The target is a DUF6922 domain-containing protein from Bacteroidota.

Target sequence: MEAAAEKSADNIATIFPKELFWDVNPSHLDVQEDKDLIIPRALYATTESTFTSDIMRLERLYKRTEIVKELKSTKERISNMVCTMVAKRYQIKHFSRY

Starting antibody Fv, numbered sequentially along each chain: VH: QVQLQESGPGLVKPSETLSLTCTVSGFSVTDYALHWVRQAPGKGLEWLGVIATSGGTAYNTPFTSRLTISVDTSKNQFSLKLSSVTAADTAVYYCARMNRYALDHWGQGTLVTVSS VL: EIVLTQSPDFQSVTPKEKVTITCRASQSDGGKLHWYQQKPDQSPKLLIKHADTLESGIPSRFSGSGSGTDFTLTINSLEAEDAATYYCQQELNGRVTFGQGTKLEIK

The two are predicted to dock like this:
Amino acid sequence: MEAAAEKSADNIATIFPKELFWDVNPSHLDVQEDKDLIIPRALYATTESTFTSDIMRLERLYKRTEIVKELKSTKERISNMVCTMVAKRYQIKHFSRY
Amino acid sequence: QVQLQESGPGLVKPSETLSLTCTVSGFSVTDYALHWVRQAPGKGLEWLGVIATSGGTAYNTPFTSRLTISVDTSKNQFSLKLSSVTAADTAVYYCARMNRYALDHWGQGTLVTVSS
Amino acid sequence: EIVLTQSPDFQSVTPKEKVTITCRASQSDGGKLHWYQQKPDQSPKLLIKHADTLESGIPSRFSGSGSGTDFTLTINSLEAEDAATYYCQQELNGRVTFGQGTKLEIK
């Protein structure tokens, strides 16, 4: 199956800091097939001051429903602060890793 | 198709440096975080360290002063050097590939004996 | 600084029985726990990733469950070839921790 949904400019390695993908090469990630990894990793190191920039970068690739789904189901260690900020931004019920 | 293979001397003298190489095929050494794990005879698995896709390293605390992990991209290999070895370093040494936090492929292991 | 404690350390089991092995983490990491099988004189082999996802090629009699700090590996009808040592593993901040291992032997 050909990955025709994304242009070459949507290479994960060029969009996100490489440090977020310490265990896999981000240039080999597919935007659609690997969203369960990409979405939580994009917010892994997010702070209150970086949240708006970090979430907007992610929203260029994914719908808010996809972002919320992956954050709720992820086994990545996402801070409760990030979960709170996402819930506030999207006006949804508060959720946390706990 | 994915393979990892450890190589190096099976016998190392006390106080010297243990040096091992892991040759990988089916992927590039820059594509995945790569780990060294060892197992002393009759004992459990002991994580030694990792080299991340960025080239950054992390080492298990007891080994931070003695362990170096490095990569040679031209040969598609990564290596372990453990200095000042003692009999306690006798073990089977494994290299392993990490993919999304799991060590999904392992080498066959190589026994290294530290003996006079 | 995660510590993984497996239970039991050793179990002698009869073929076709159900076997349960537990792994308890000293802190929650959001479910990044994995299980490995190691047969005598062999490399470890990944069985289950992310607590409950069976690795390709692993028989369906193996299953995993758990979240938070408590995780379980289940073998639903033990076969003689399952005699091995089983390890749980987690990763935190690039650092890997293994449980101490659970050895299964056939009666």

Every structure and binding outcome here comes from computation rather than experiment.

Round 1. VH N99 only grazes target D23 and V24, while VL K32 rests against target K75 and E76. Would you expect VH N99D with VL K32G to help this binder engage the target?

Result: No, the pair is predicted to hinder engagement, so the starting design remains the parent sequence, the best so far and the basis for the next round. No reliable bound structure emerges. Glycine may give up useful packing, or the new aspartate may repel target D23.

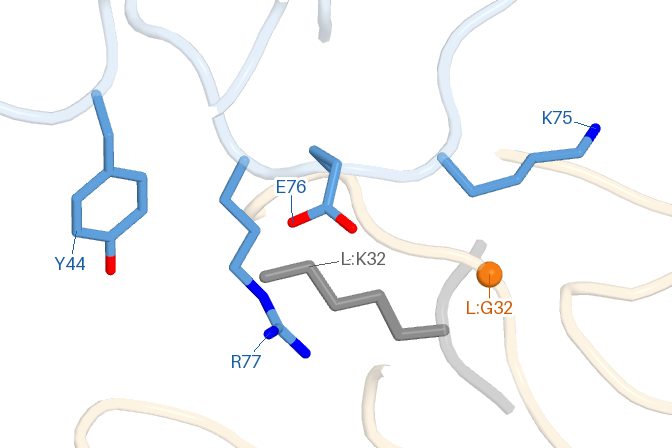
VL K32G near target Y44, K75, E76 and R77, with the old side chain in gray, the new one in orange and target residues in blue. The close-ups each come from a single predicted structure, whose polar contacts are dashed; the text counts only contacts that most of the models share.

Round 2. VH D31, in CDR-H1, lies against target N25 and hydrogen-bonds to it, including backbone to backbone. Does VH D31Y make this a weaker binder?

Result: Yes, predicted binding is weaker, and the swap is dropped. The variant cannot be placed with confidence, but a bulky ring may fit poorly where a short polar side chain sat.

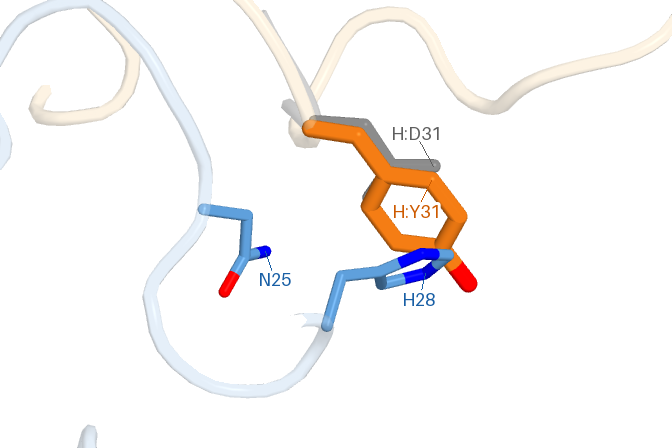
VH D31Y beside target N25 and H28.

Round 3. VH T53, in CDR-H2, hydrogen-bonds to the backbone of target F21 and W22 and touches V24. VL D29 just brushes target R77. Could VH T53S with VL D29W weaken the interaction?

Result: Yes, it is predicted to, and the parent sequence stands. The binding geometry is uncertain. Losing threonine's methyl group could loosen the packing, or the large tryptophan could crowd target R77.

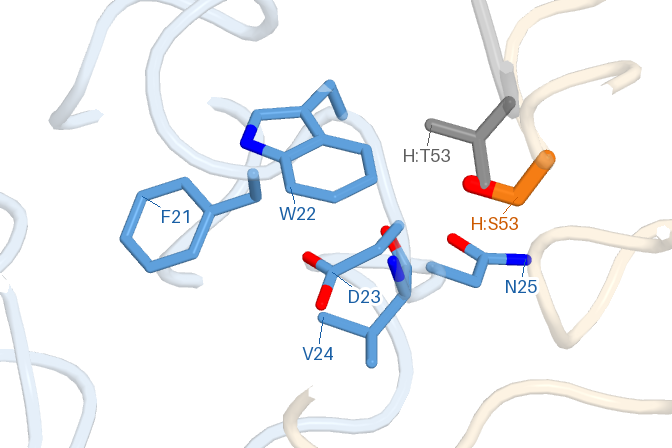
VH T53S with target residues F21 through N25.

Round 4. VL G94, in CDR-L3, has no consistent contact with the target. Quick sanity check on VL G94K: gain, loss, or wash?

Result: A large predicted gain, and this variant becomes the parent sequence. VL K94 lies against target W22, suggesting that lysine's long hydrocarbon stem covers an aromatic surface glycine could not reach. Elsewhere, VH T30 and T53 gain contacts with target N25, VH D31 shifts a hydrogen bond from target N25 to H28, and VL K32 leaves target E76.

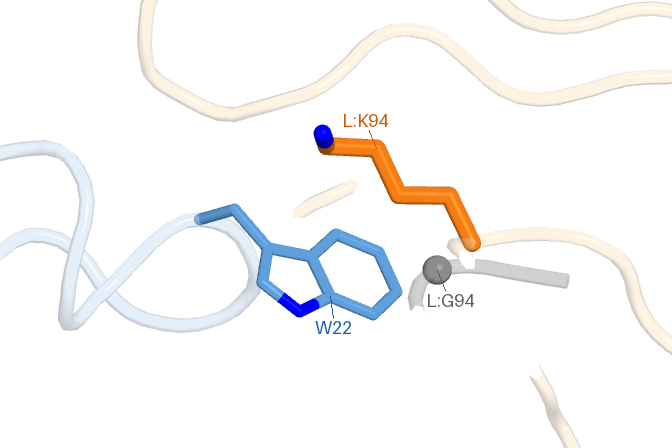
VL G94K beside target W22.

Round 5. In CDR-H3, VH R100 forms salt bridges with target D34 and D36 and touches L37. VH Y101 nestles among target W22, D23, R41 and E76, hydrogen-bonding to the last two. Would you expect VH R100Y with VH Y101R to help engagement?

Result: No, modelled engagement suffers, and neither swap is kept. Both backbones still bond to target D23, but VH Y100 cannot form the salt bridges. VH R101 pairs with target E76, yet gives up the ring's packing and brings positive charge close to target R41. VL E91 also loses its hold on target R77. The charge and the ring seem better matched to their original sites.

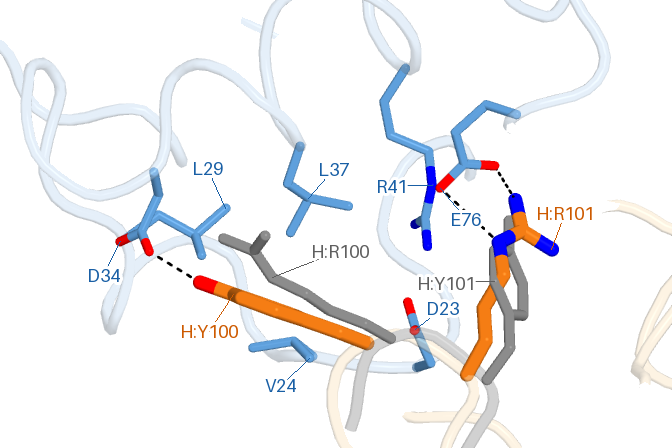
VH R100Y and Y101R among target D23, D34, L37, R41 and E76.

Round 6. VH Y32 leans on target V24, and VH M98 on target W22 and D23. Does VH Y32M with VH M98Y make this a weaker binder?

Result: No, predicted binding is about the same, and the parent sequence is retained. VH Y98 keeps methionine's contacts, while VH M32 only skims target D23 and V24. VH R100 adds a salt bridge to target E76, and contacts around VH T30 and T53 are lost or rearranged, so gains and losses may cancel.

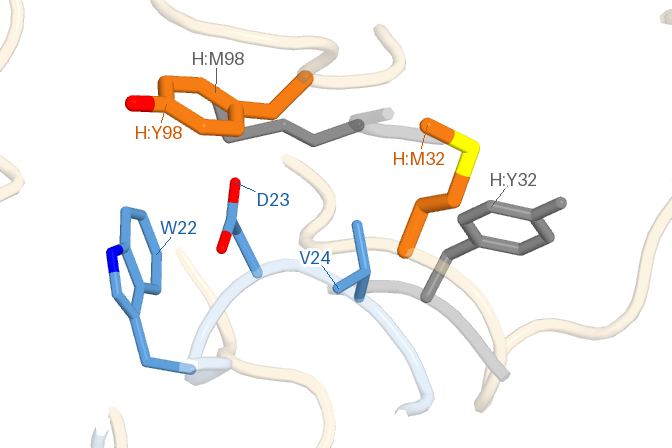
VH M98Y and Y32M with target W22, D23 and V24.

Round 7. VH A33 sits against target W22 and D23, with a backbone-to-backbone hydrogen bond to the latter. VH N99 lightly touches target D23 and V24. Could VH A33L with VH N99D weaken the interaction?

Result: Yes, the predicted weakening is large, and both swaps are discarded. There is no dependable structure to inspect. Leucine may force the backbones apart, but VH N99D also featured in the loss in round 1 and may share the blame.

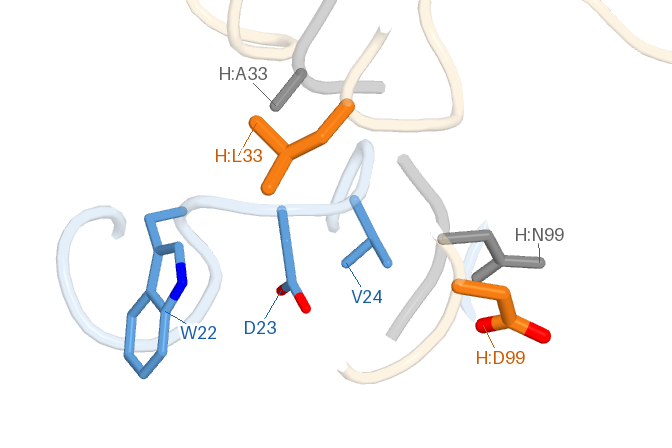
VH A33L and N99D with target W22, D23 and V24.

Round 8. VH M98 contacts target W22 and D23. VH R100 pairs with target D34 and D36, touches L37 and bonds through its backbone to D23. Quick check on VH M98Y with VH R100Y: gain, loss, or wash?

Result: A large predicted loss, leaving the parent sequence unchanged. VH Y98 preserves the old packing, but VH Y100 retains only the contact with target L37, and VH T30, Y32 and T53 lose contacts too. Since VH M98Y was tolerated in round 6, removing the arginine is the likelier cause, though the two new rings may also fit poorly together.

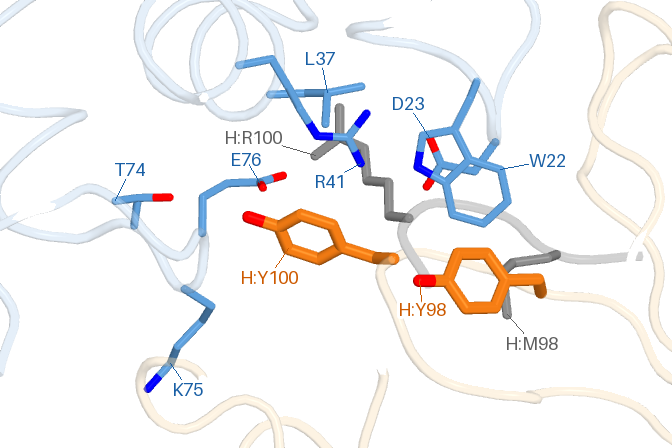
VH R100Y and M98Y among target W22, D23, L37, R41 and E76.

Round 9. In CDR-L1, VL S28 makes no lasting target contact, and VL D29 scarcely reaches target R77. Would you expect VL S28P with VL D29I to help engagement?

Result: Yes, the pair is predicted to help, and both swaps enter the parent sequence. VL P28 touches target Y98, and its backbone hydrogen-bonds to target R77. VL I29 still only grazes that arginine, while VL E91 loses its bonds to it. Proline may steady the loop in a useful shape, although its contribution cannot be separated from isoleucine's.

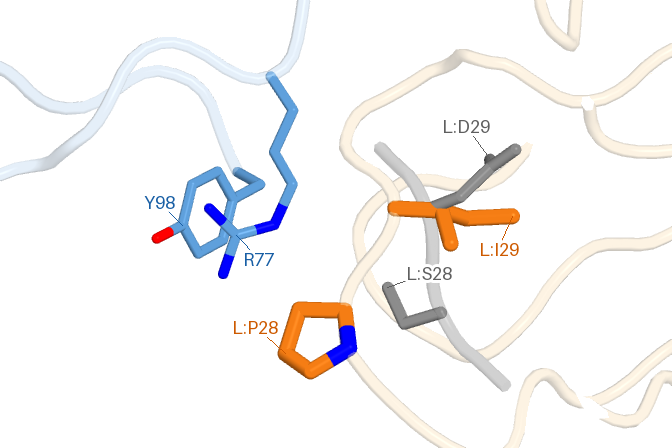
VL D29I and S28P near target R77 and Y98.

Round 10. VH T53 bonds to the backbone of target F21 and W22 and rests against V24 and N25. Does VH T53L make this a weaker binder?

Result: Yes, computed binding is weaker, so threonine stays. Leucine keeps the backbone bond to target W22 and lies along D23 to N25, but the bond to target F21 disappears. Target N25 also trades its bond with VH T30 for contacts with VH D31. Threonine's hydroxyl probably supplies something that extra hydrophobic bulk cannot replace.

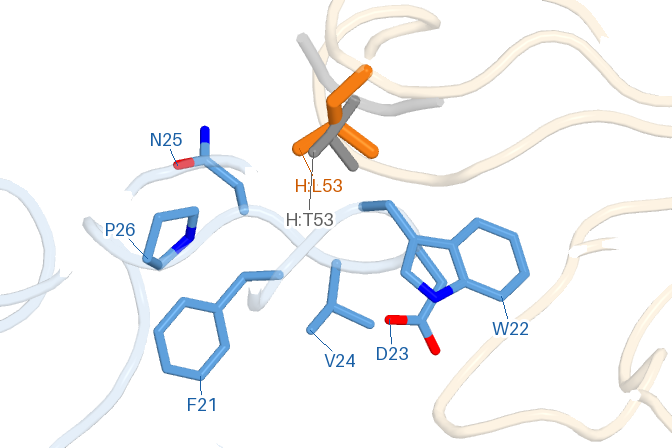
VH T53L with target residues F21 through P26.

Round 11. VL D52, in CDR-L2, forms a salt bridge with target K75, while VL N93 now only brushes target Y44. Could VL D52Q with VL N93Q weaken the interaction?

Result: Yes, a weaker interaction is expected, and neither swap carries forward. VL Q52 touches target K75 without pairing charges, VL H50 loses its backbone hydrogen bond to that lysine, and VL Q93 finds no stable partner. The missing salt bridge is the most plausible cause, though it is not tested alone.

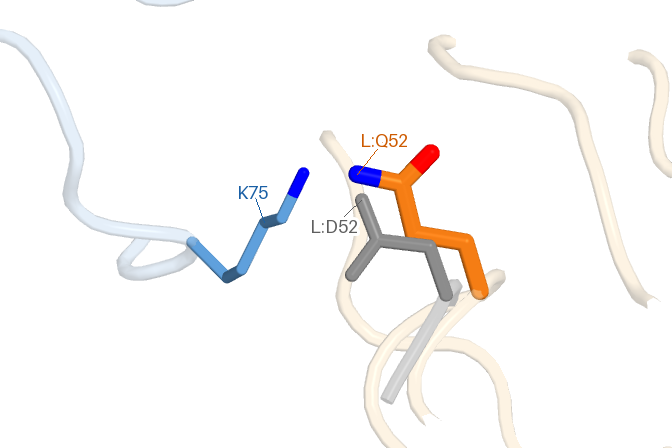
VL D52Q beside target K75.

Round 12. VH A33 fits against target W22 and D23, bonding to the latter's backbone. VL G31 makes a backbone-to-backbone hydrogen bond with target K75. Quick sanity check on VH A33I with VL G31R: gain, loss, or wash?

Result: A large predicted loss, and the parent sequence stands. No trustworthy complex emerges. Both swaps add bulk where the backbones meet, so either could obstruct the approach, and the arginine might also repel target K75.

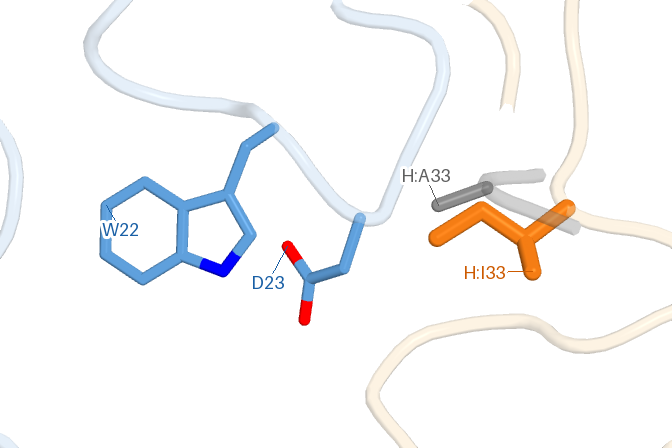
VH A33I with target W22 and D23.

Round 13. VH Y32 touches target V24, and VH R100 engages target D23, D34, D36 and L37. Would you expect VH Y32G with VH R100Y to help engagement?

Result: No, the prediction is poorer engagement, and both swaps are dropped. VH G32 gives up the packing against target V24. VH Y100 keeps the backbone bond to target D23 and touches L37 and R41, but again lacks the salt bridges. VH T30 and A33 also lose backbone bonds to the target. Lost charge pairing and a looser CDR-H1 may both contribute.

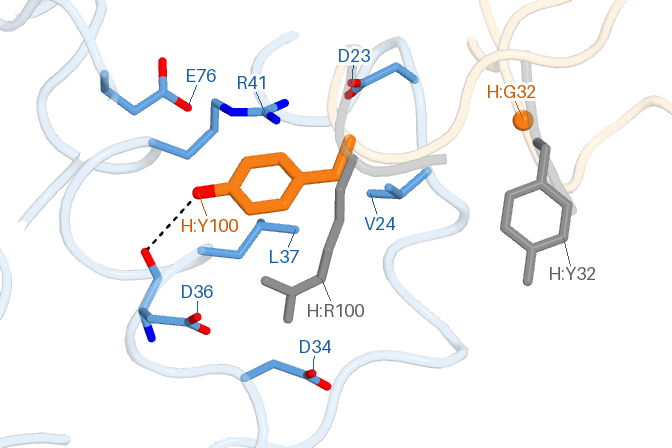
VH R100Y and Y32G among target D23, V24, D34, D36, L37 and R41.

Round 14. VH S54 has no regular target contact, while VL K32 now lies against target E76 and forms a salt bridge with it. Does VH S54D with VL K32S make this a weaker binder?

Result: No, it is predicted to be a stronger one, and both swaps join the parent sequence. VH D54 still has no steady partner, and VL S32 only skims target R77, so their own contacts do not explain the gain. The smaller serine may let the light chain settle around target R77, which gains a backbone hydrogen bond from VL I29 and recovers its salt bridge with VL E91. Meanwhile, VH Y101 loses its hydrogen bonds to target R41 and E76. Neither swap can be credited alone.

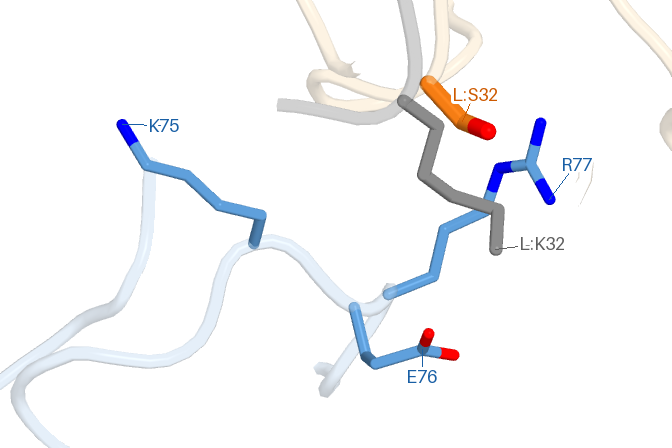
VL K32S near target K75, E76 and R77.

Round 15. VH A33 and VH A52 both sit against target W22, and VH A33 also touches and bonds to target D23. Could VH A33R with VH A52L weaken the interaction?

Result: Yes, predicted binding is far weaker, and both alanines stay. The bound arrangement is uncertain, but larger side chains plausibly leave too little room for target W22.

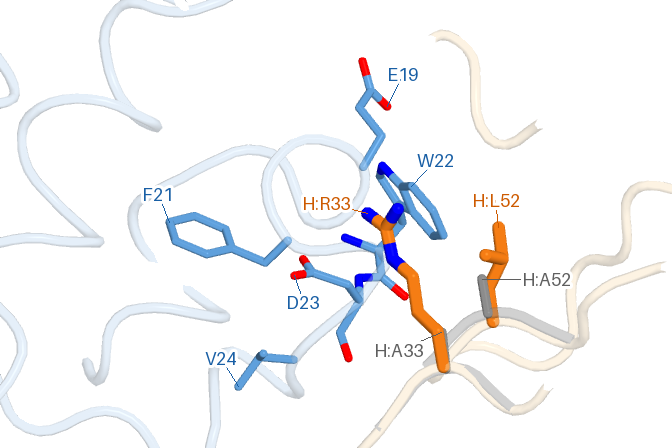
VH A33R and A52L laid onto the parent sequence's pose, with target E19 and F21 through V24.

The best design overall is the round 14 variant, predicted to bind far better than the start. It carries VH S54D together with VL S28P, D29I, K32S and G94K.

Final sequence: VH: QVQLQESGPGLVKPSETLSLTCTVSGFSVTDYALHWVRQAPGKGLEWLGVIATDGGTAYNTPFTSRLTISVDTSKNQFSLKLSSVTAADTAVYYCARMNRYALDHWGQGTLVTVSS VL: EIVLTQSPDFQSVTPKEKVTITCRASQPIGGSLHWYQQKPDQSPKLLIKHADTLESGIPSRFSGSGSGTDFTLTINSLEAEDAATYYCQQELNKRVTFGQGTKLEIK

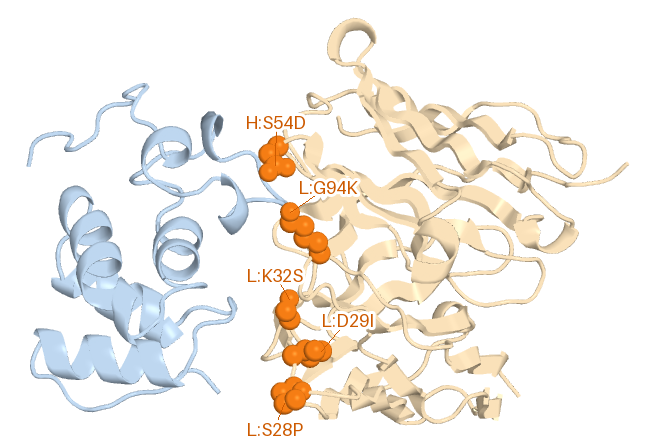
The whole final complex, with the target in pale blue, the binder in pale orange and side chains that differ from the start as orange spheres.

The predictions favor a binder that closely surrounds the target loop from F21 to N25. VH D31, A33 and T53 pair with its backbone, while VH A52, M98 and Y101 and VL K94 help enclose target W22. Single swaps give the clearest preferences: long lysine over glycine at VL 94, hydroxyl-bearing threonine over leucine at VH 53, and compact aspartate over tyrosine at VH 31. Paired swaps suggest keeping small side chains at VH 33, VH 52 and VL 31, and an aromatic ring at VH 101.

Around that core, the predictions favor matched charges: VH R100 against target D34 and D36, and VL D52 against target K75. They also favor a CDR-L1 carrying VL P28, I29 and S32 near target R77, although these residues are only tested in combinations. Avoid adding bulk where the backbones meet, replacing VH R100 with tyrosine, or placing like charges beside target D23 or R41. Judge each salt bridge in context, since the one from VL K32 disappears in a variant whose predicted binding improves.